Mutating a minibinder against a flavin reductase like protein

The site on this flavin reductase like domain-containing protein from Mycoplasmatota asks a binder to cover greasy and polar groups together. Its strands place M31, L32 and F123 among Q30 and D33, while its loops present W28, L115, I118 and the tyrosines Y143 and Y144. Every complex described here is a model, and every binding outcome is a prediction drawn from such models.

Target sequence: MTLHAFNAGCNIIGVRKNETNYGMCCAWAQMLDYDRIGMLLGAQSKTGSILAPGDIVGVSALAAGQKAIADRLGDGHSGKIDKFSTVLHTIESTAILVDGARVKMICEVVDVMRLPAIEADRFVVMKVRRFEQDEKRDFLSAYYD

Starting binder, 81 residues: MRFRRLSAREIRELLEELEEAIKELEKRSKDPKHPRDALRLVKIAKKVLESGNIIVAQALLFMAIEHYEEAKKEAEREERR

Predicted structure:
């Protein structure tokens, strides 16, 4: 089975560190190789700033019908509220996965980069250690309903 | 897109062609948000390519292509109405 991680959708990266759940919604994600993905995480969330090489994180490409989850994890104004408290999820080690997502990946952070012209954001390169994908479900679109 | 590795030259040629297409789309789009996102990604991809990170530059090119294609579909639907 060949991984097809992303298709112009909404992707949740989630990690439990120091007994805190961190996560955000990210549309800027792409496969770099068969077992490598990259995500450009906006500086408006702490998620990018707390990641380091070696961290084990969850990445979930949402399925059609999961827009409310994308909205919940994309709300940068939630303050101290655990965004996952109202989202059906599974935690494996430190990786937080969204139940029912089109693709669920357990990833190891390989590098956290600052790119020219967008240095405040973090481009996170990850190795996909394990994945599940439901090829019968459509990806949630970042551009349409 | 498959995991065919593009050369630096191929990436640059695609970025230049895509940039021109995005600018044209931006002019005719009622909501230029998606064309502007794609154009920003092209500009970042060019700088990353200049710094020598070909793999990341290719990923940014593909992100920009996705934004462009979705914005183009949206613009074509608007024109048919």
């Amino acid at each position: 089975m060949t991984l097809h991680a992303f298709n112009a959708g909404c992707n949740i990266i989630g990690v439990r560190k120091n007994e805190t759940n961190y996560g955000m919604c990210c549309a800027w994600a792409q496969m770099l190789d068969y077992d490598r993905i990259g995500m450009l995480l906006g500086a408006q969330s702490k998620t990018g700033s707390i990641l380091a090489p070696g961290d084990i994180v969850g990445v979930s490409a949402l399925a059609a019908g999961q827009k409310a989850i994308a909205d919940r994890l994309g709300d940068g104004h939630s303050g101290k509220i655990d965004k996952f408290s109202t989202v059906l999820h599974t935690i494996e080690s430190t990786a937080i996965l969204v139940d029912g997502a089109r693709v669920k990946m357990i990833c190891e952070v390989v590098d956290v980069m600052r790119l020219p012209a967008i240095e405040a954001d973090r481009f996170v390169v990850m190795k996909v250690r394990r994945f599940e994908q439901d090829e019968k479900r459509d990806f949630l679109s970042a551009y349409y309903d | 897109m498959r995991f065919r590795r593009l050369s630096a030259r191929e990436i640059r040629e695609l970025l230049e062609e895509l940039e021109e297409a995005i600018k044209e789309l931006e002019k005719r789009s009622k909501d230029p948000k998606h064309p502007r996102d794609a154009l920003r990604l092209v500009k970042i991809a060019k700088k990353v390519l200049e710094s020598g990170n070909i793999i990341v530059a290719q990923a940014l090119l593909f992100m920009a292509i996705e934004h462009y294609e979705e914005a183009k579909k949206e613009a074509e639907r608007e024109e048919r109405r």

The binder meets the site with an N-terminal loop and its second and third helices. Each round mutates the binder and compares it with the reference, the best design so far.

Round 1 combines K47Y, N53Q and E66M. K47 rests on target P116 and A117, N53 grazes target M113, and E66 hydrogen-bonds to target Q30. Predicted affinity is much lower. Y47 and Q53 keep the same partners, M66 moves to target N7 and A8, and binder V48 loses target P116. The bulkier tyrosine may disturb that loop, though no mutation is isolated.

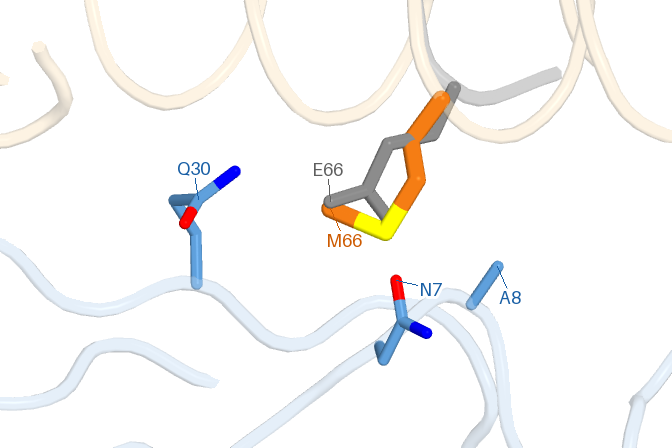
E66M beside target N7, A8 and Q30, with the old side chain gray, the new one orange and target residues blue. Throughout, dashed lines are the polar contacts of just the one model drawn; the text goes by what most predictions agree on, which may be fewer bonds.

Round 2 makes F3R, D37M and R40N. F3 covers the target from M31 to Y34, while D37 and R40 lie against target W28 and I118, respectively. Computed binding goes down sharply, and the model cannot place the binder reliably. Putting a charge on a largely greasy patch is one plausible cause.

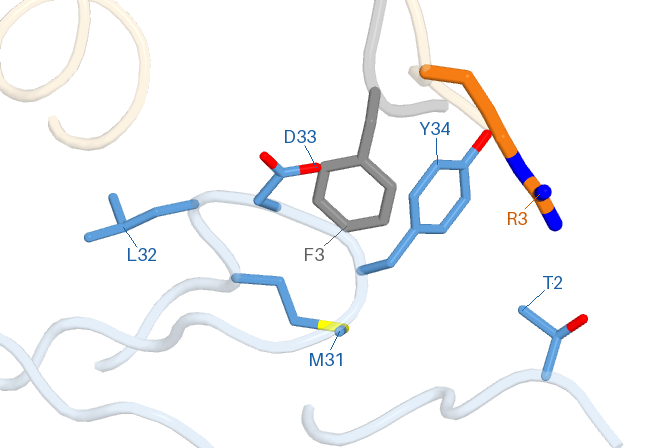
F3R overlaid on the reference pose, near target M31, L32, D33 and Y34.

Round 3 tests F3L alone, replacing the ring that spans target M31 to Y34. Predicted affinity is essentially unchanged. Leucine touches only target L32 and D33, which suggests that a smaller hydrophobic side chain suffices.

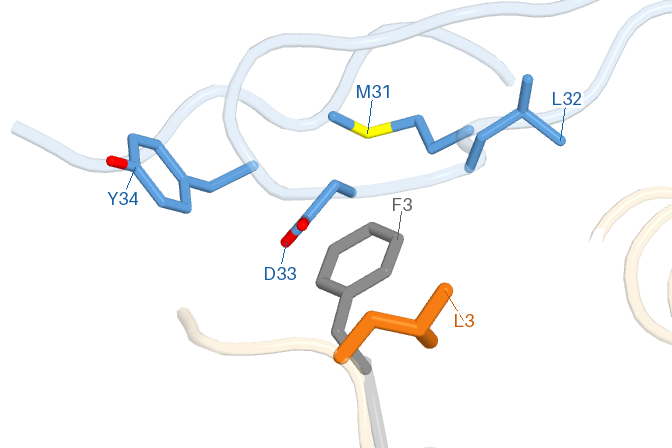
F3L with target M31, L32, D33 and Y34.

Round 4 joins F3R to V56M and A59S. Besides the F3 patch, this involves V56, set against target M113, L115 and F123, and A59, against target Q30 and L32. The predicted effect is strongly negative. No dependable pose emerges, perhaps because of the arginine, or because a longer or more polar residue fits poorly on helix 3.

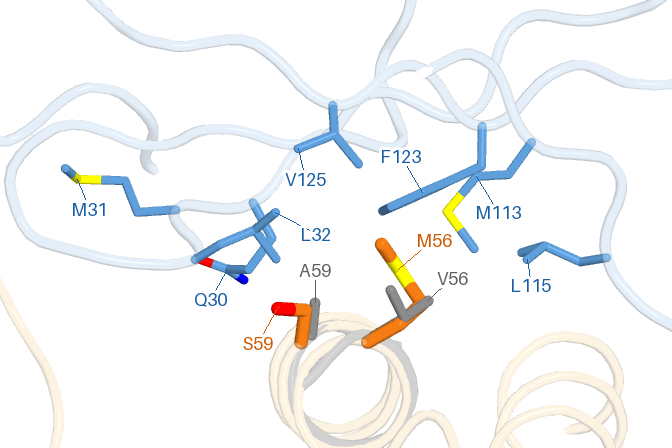
V56M and A59S overlaid on the reference pose, near target Q30, L32, M113, L115 and F123.

Round 5 introduces K47V where lysine leans on target P116 and A117. Computed binding holds about level. Valine keeps both partners, and binder H67 gains a backbone hydrogen bond with target Y143. The lysine probably contributes through its carbon chain more than its charge.

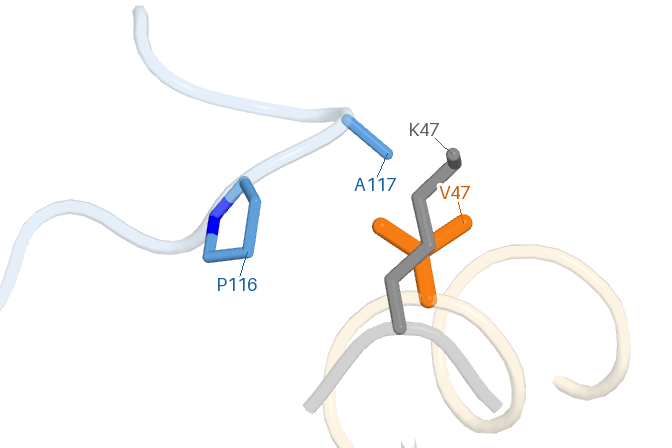
K47V against target P116 and A117.

Round 6 brings A59E, L60R and E66K. A59 faces target Q30 and L32, L60 brushes target L115, and E66 bonds to target Q30. Predicted affinity is far lower, with no trustworthy placement of the binder. Burying charges at 59 and 60 would be costly and may account for this.

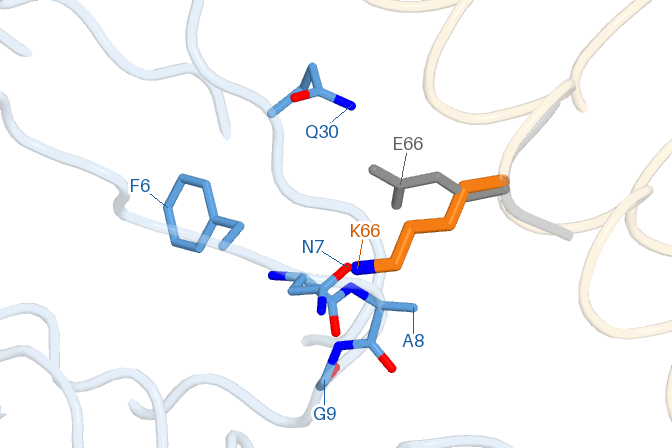
E66K overlaid on the reference pose, near target N7, A8 and Q30.

Round 7 applies H34F, L60G and E70D. H34 and E70 both lie on target Y143, E70 also makes a backbone hydrogen bond with target Y144, and L60 lightly touches target L115. The predicted effect is large and negative. F34 retains its partner, while D70 bonds to target S141 and touches both tyrosines, but binder K47 and V48 lose target P116. G60 only skims target W28 and may loosen helix 3.

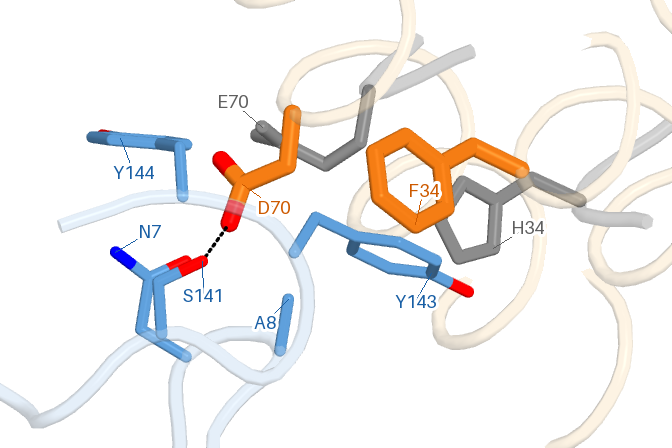
E70D and H34F with target S141, Y143 and Y144.

Round 8 makes E70S, shortening the glutamate that meets target Y143 and Y144. Computed binding scarcely moves. Serine stays on Y143 without the bond to Y144, so that bond seems dispensable here.

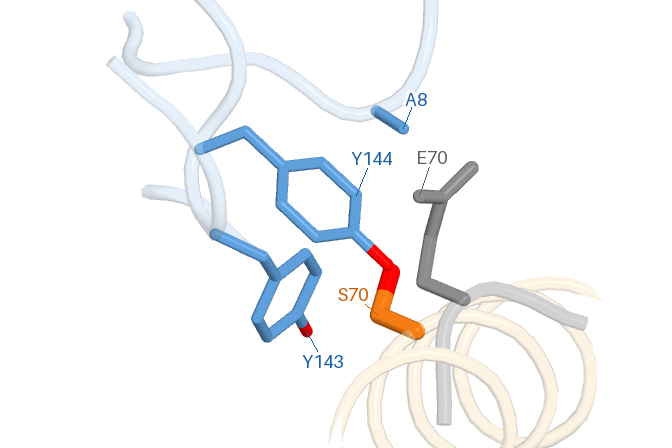
E70S near target A8, Y143 and Y144.

Round 9 isolates E66K, at the glutamate bonded to target Q30. The predicted effect is neutral. Lysine instead bonds to target N7 and rests on A8, apparently a fair exchange. This points to A59E or L60R as the likelier trouble in round 6.

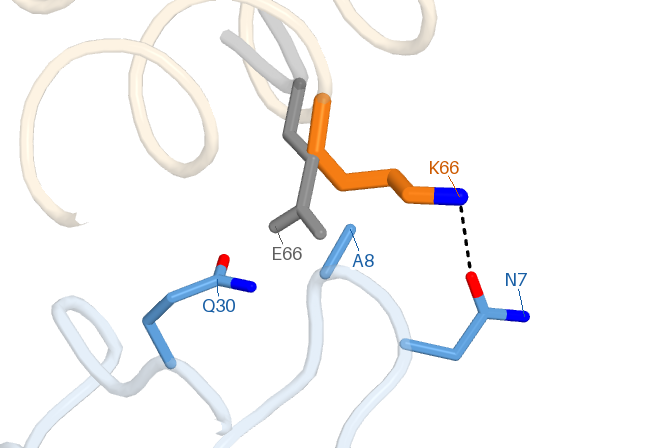
E66K with target N7, A8 and Q30.

Round 10 combines F3R, R40I and V56Y. The original residues contact the target's M31 to Y34 stretch, its I118, and its M113, L115 and F123 cluster, respectively. Computed binding goes down steeply, and the pose is uncertain. Tyrosine may overfill the space at 56, although F3R, shared with rounds 2 and 4, is also a suspect.

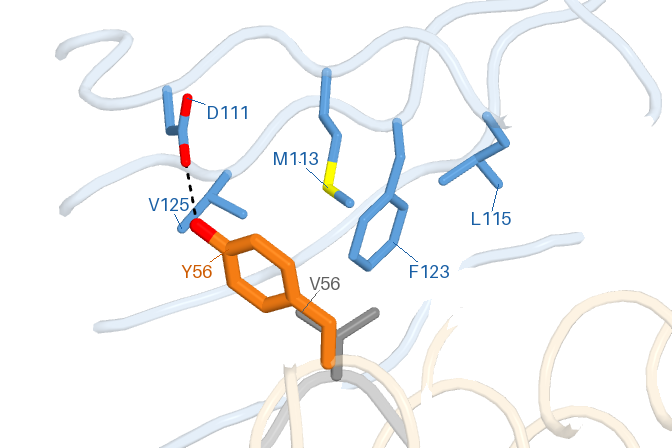
V56Y among target M113, L115 and F123.

Round 11 tests I44F, at an isoleucine packed against target I118. Predicted affinity is much lower, and the model finds no reliable arrangement. This single mutation preserves hydrophobicity, so shape is the likely problem: a rigid ring may not fit where the branched chain does.

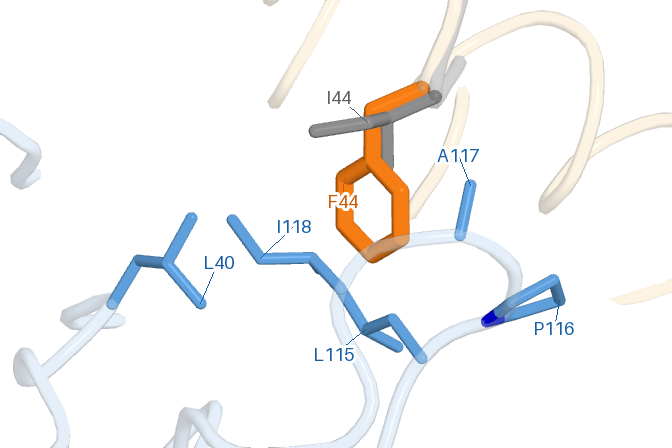
I44F overlaid on the reference pose, near target L115, P116, A117 and I118.

Round 12 makes R40P, A59L and L60R. R40 contacts target I118, A59 sits against target Q30 and L32, and L60 grazes target L115. The predicted effect is heavily negative. The binder's position is unresolved, and each mutation offers a possible reason: proline can break helix 2, leucine may crowd the strand, and arginine may bury a charge.

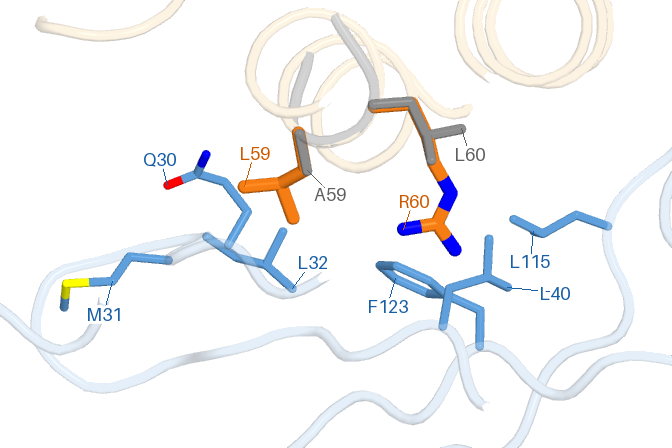
A59L and L60R overlaid on the reference pose, near target Q30, L32 and L115.

Round 13 introduces F3V, R40Y and R77V. F3 covers target M31 to Y34, R40 touches target I118, and R77 both packs against and bonds to target Y144. Computed binding goes down. V3 reaches only target M31 and L32, Y40 lies on target W28, V77 has no lasting partner, and binder V48 loses target P116. Reduced coverage at both ends of the site may be responsible.

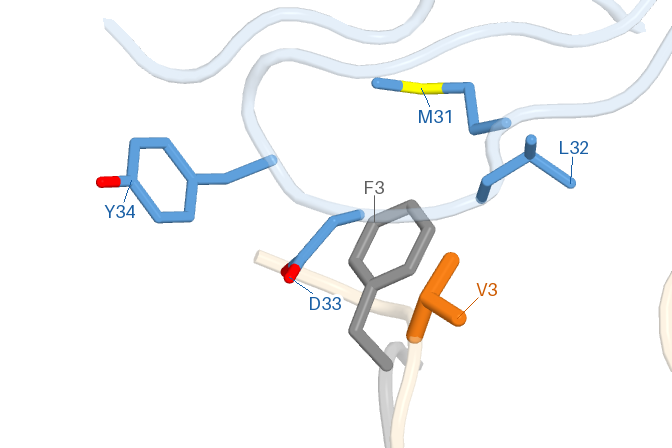
F3V with target M31, L32, D33 and Y34.

Round 14 makes H34Y, at the histidine resting on target Y143. Predicted affinity is higher, and this variant becomes the reference. Tyrosine keeps the same partner, possibly offering it a broader ring. The phenylalanine of round 7 came with other mutations, so it cannot show whether the hydroxyl matters.

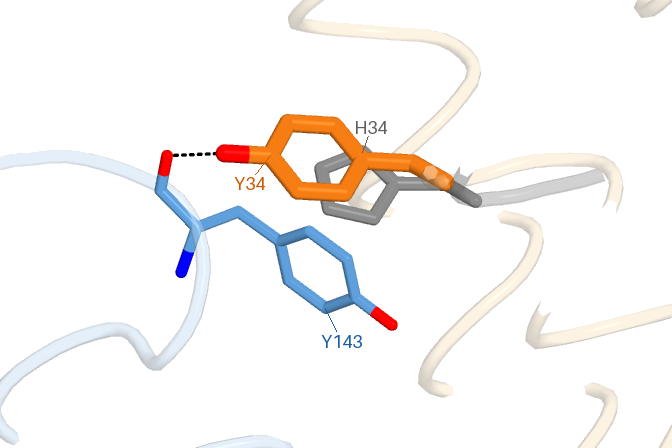
H34Y against target Y143.

Round 15 adds M1W, K33R and E74K. M1 just reaches target Y34, and neither K33 nor E74 has a persistent target contact in this reference. The predicted effect is positive, and all three are carried forward. K74 now packs on target Y143, W1 brushes target T2 and Y34, and R33 remains uninvolved. The added tyrosine packing may help, but the contributions cannot be separated.

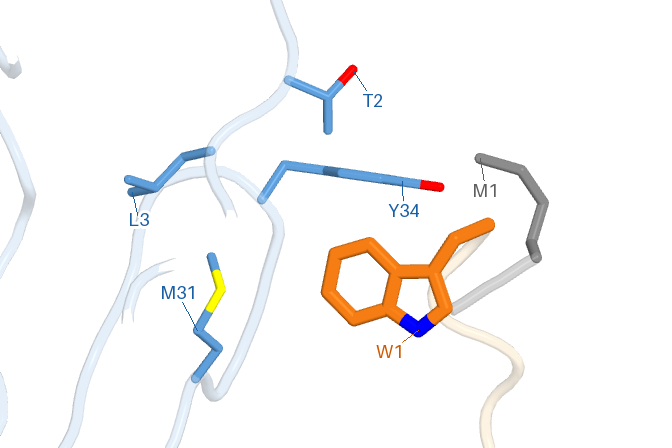
M1W near target T2, L3, M31 and Y34.

Round 16 combines F3L, P35V and F62H. F3 spans target M31 to Y34 and makes a backbone hydrogen bond with the latter, P35 has no stable partner, and F62 lies on target Q30. Computed binding goes up, making this the new reference. Binder L3 keeps target D33, Y34 and the backbone bond, H62 stays on Q30, and V35 remains free of the target. Binder D37 gains packing and a hydrogen bond with target W28, and E70 bonds to target Y144, while binder Y34 leaves target Y143. Since F3L was neutral earlier, the other mutations may help reseat the helices.

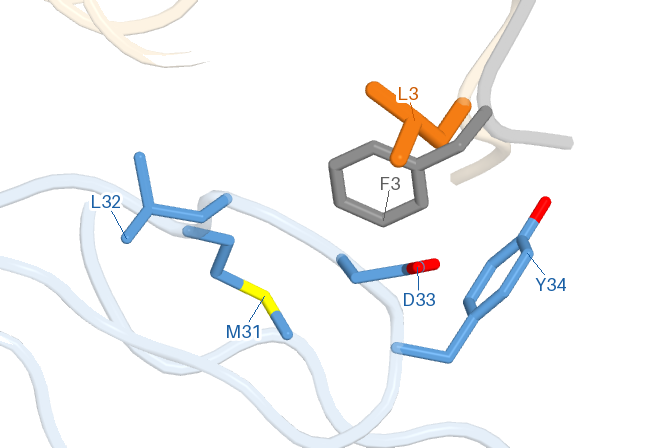
F3L beside target M31, L32, D33 and Y34.

Round 17 makes E66V, E70I and K73N. E66 bonds to target Q30 and the A8 backbone, E70 bonds to target S141 and Y144 while packing on A8 and both tyrosines, and K73 lies on target Y144. Predicted affinity is far lower. The binder shifts: V66 retains only target A8, I70 loses steady contact, and N73 bonds to target Y143. Binder W1 loses target M31, R5 its salt bridge to target D33, and D37 its bond to target W28. Lysine at 66 and serine at 70 were tolerated separately, so losing polarity at both may be the cause.

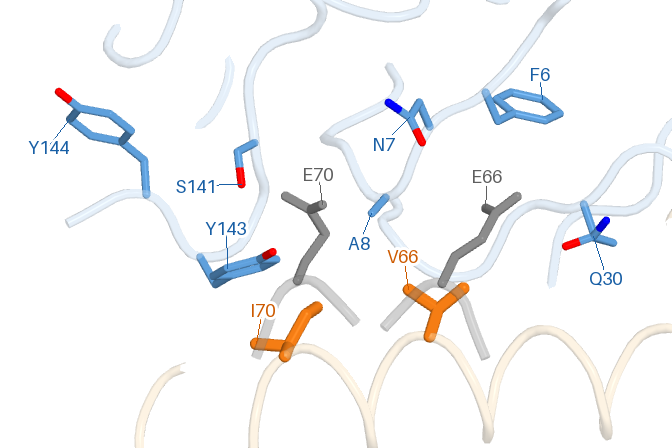
E70I and E66V with target A8, Q30, S141, Y143 and Y144.

The best design is that of round 16, carrying M1W, F3L, K33R, H34Y, P35V, F62H and E74K. Its modeled interface is confident, and its predicted affinity is far higher than that of the start.

Final binder: WRLRRLSAREIRELLEELEEAIKELEKRSKDPRYVRDALRLVKIAKKVLESGNIIVAQALLHMAIEHYEEAKKKAEREERR

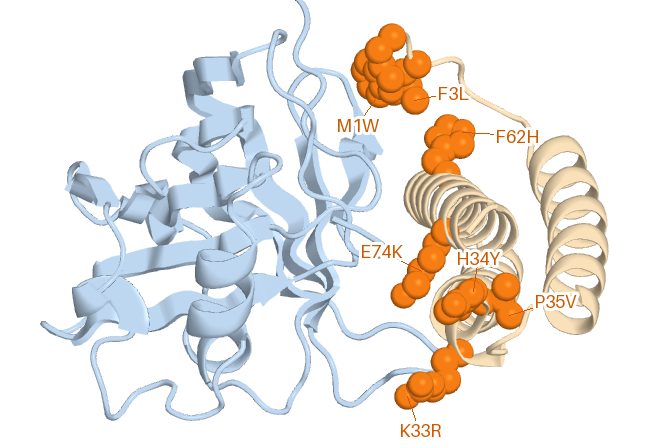
The final complex, with the target pale blue, the binder pale orange and the mutated side chains as orange spheres.

The predictions favor a compact hydrophobic center: binder I44 against target I118, V48 and V56 against target L115, A59 against target Q30 and L32, and M63 beside target W28. Extra bulk at 44 is disfavored, and mutations at 56, 59 and 60 also fare poorly, though only in combinations. Position 3 suits leucine or phenylalanine, next to the salt bridge from binder R5 to target D33, while position 47 accepts valine or lysine.

Around that center, the models favor polar side chains at 66 and 70, binder D37 bonded to target W28, tyrosine over histidine at 34, and H67, K73, K74 and R77 along target Y143 and Y144. On the weaker evidence of combined mutations, they argue against charges at 3, 59 or 60, proline at 40, glycine at 60, and making both 66 and 70 hydrophobic.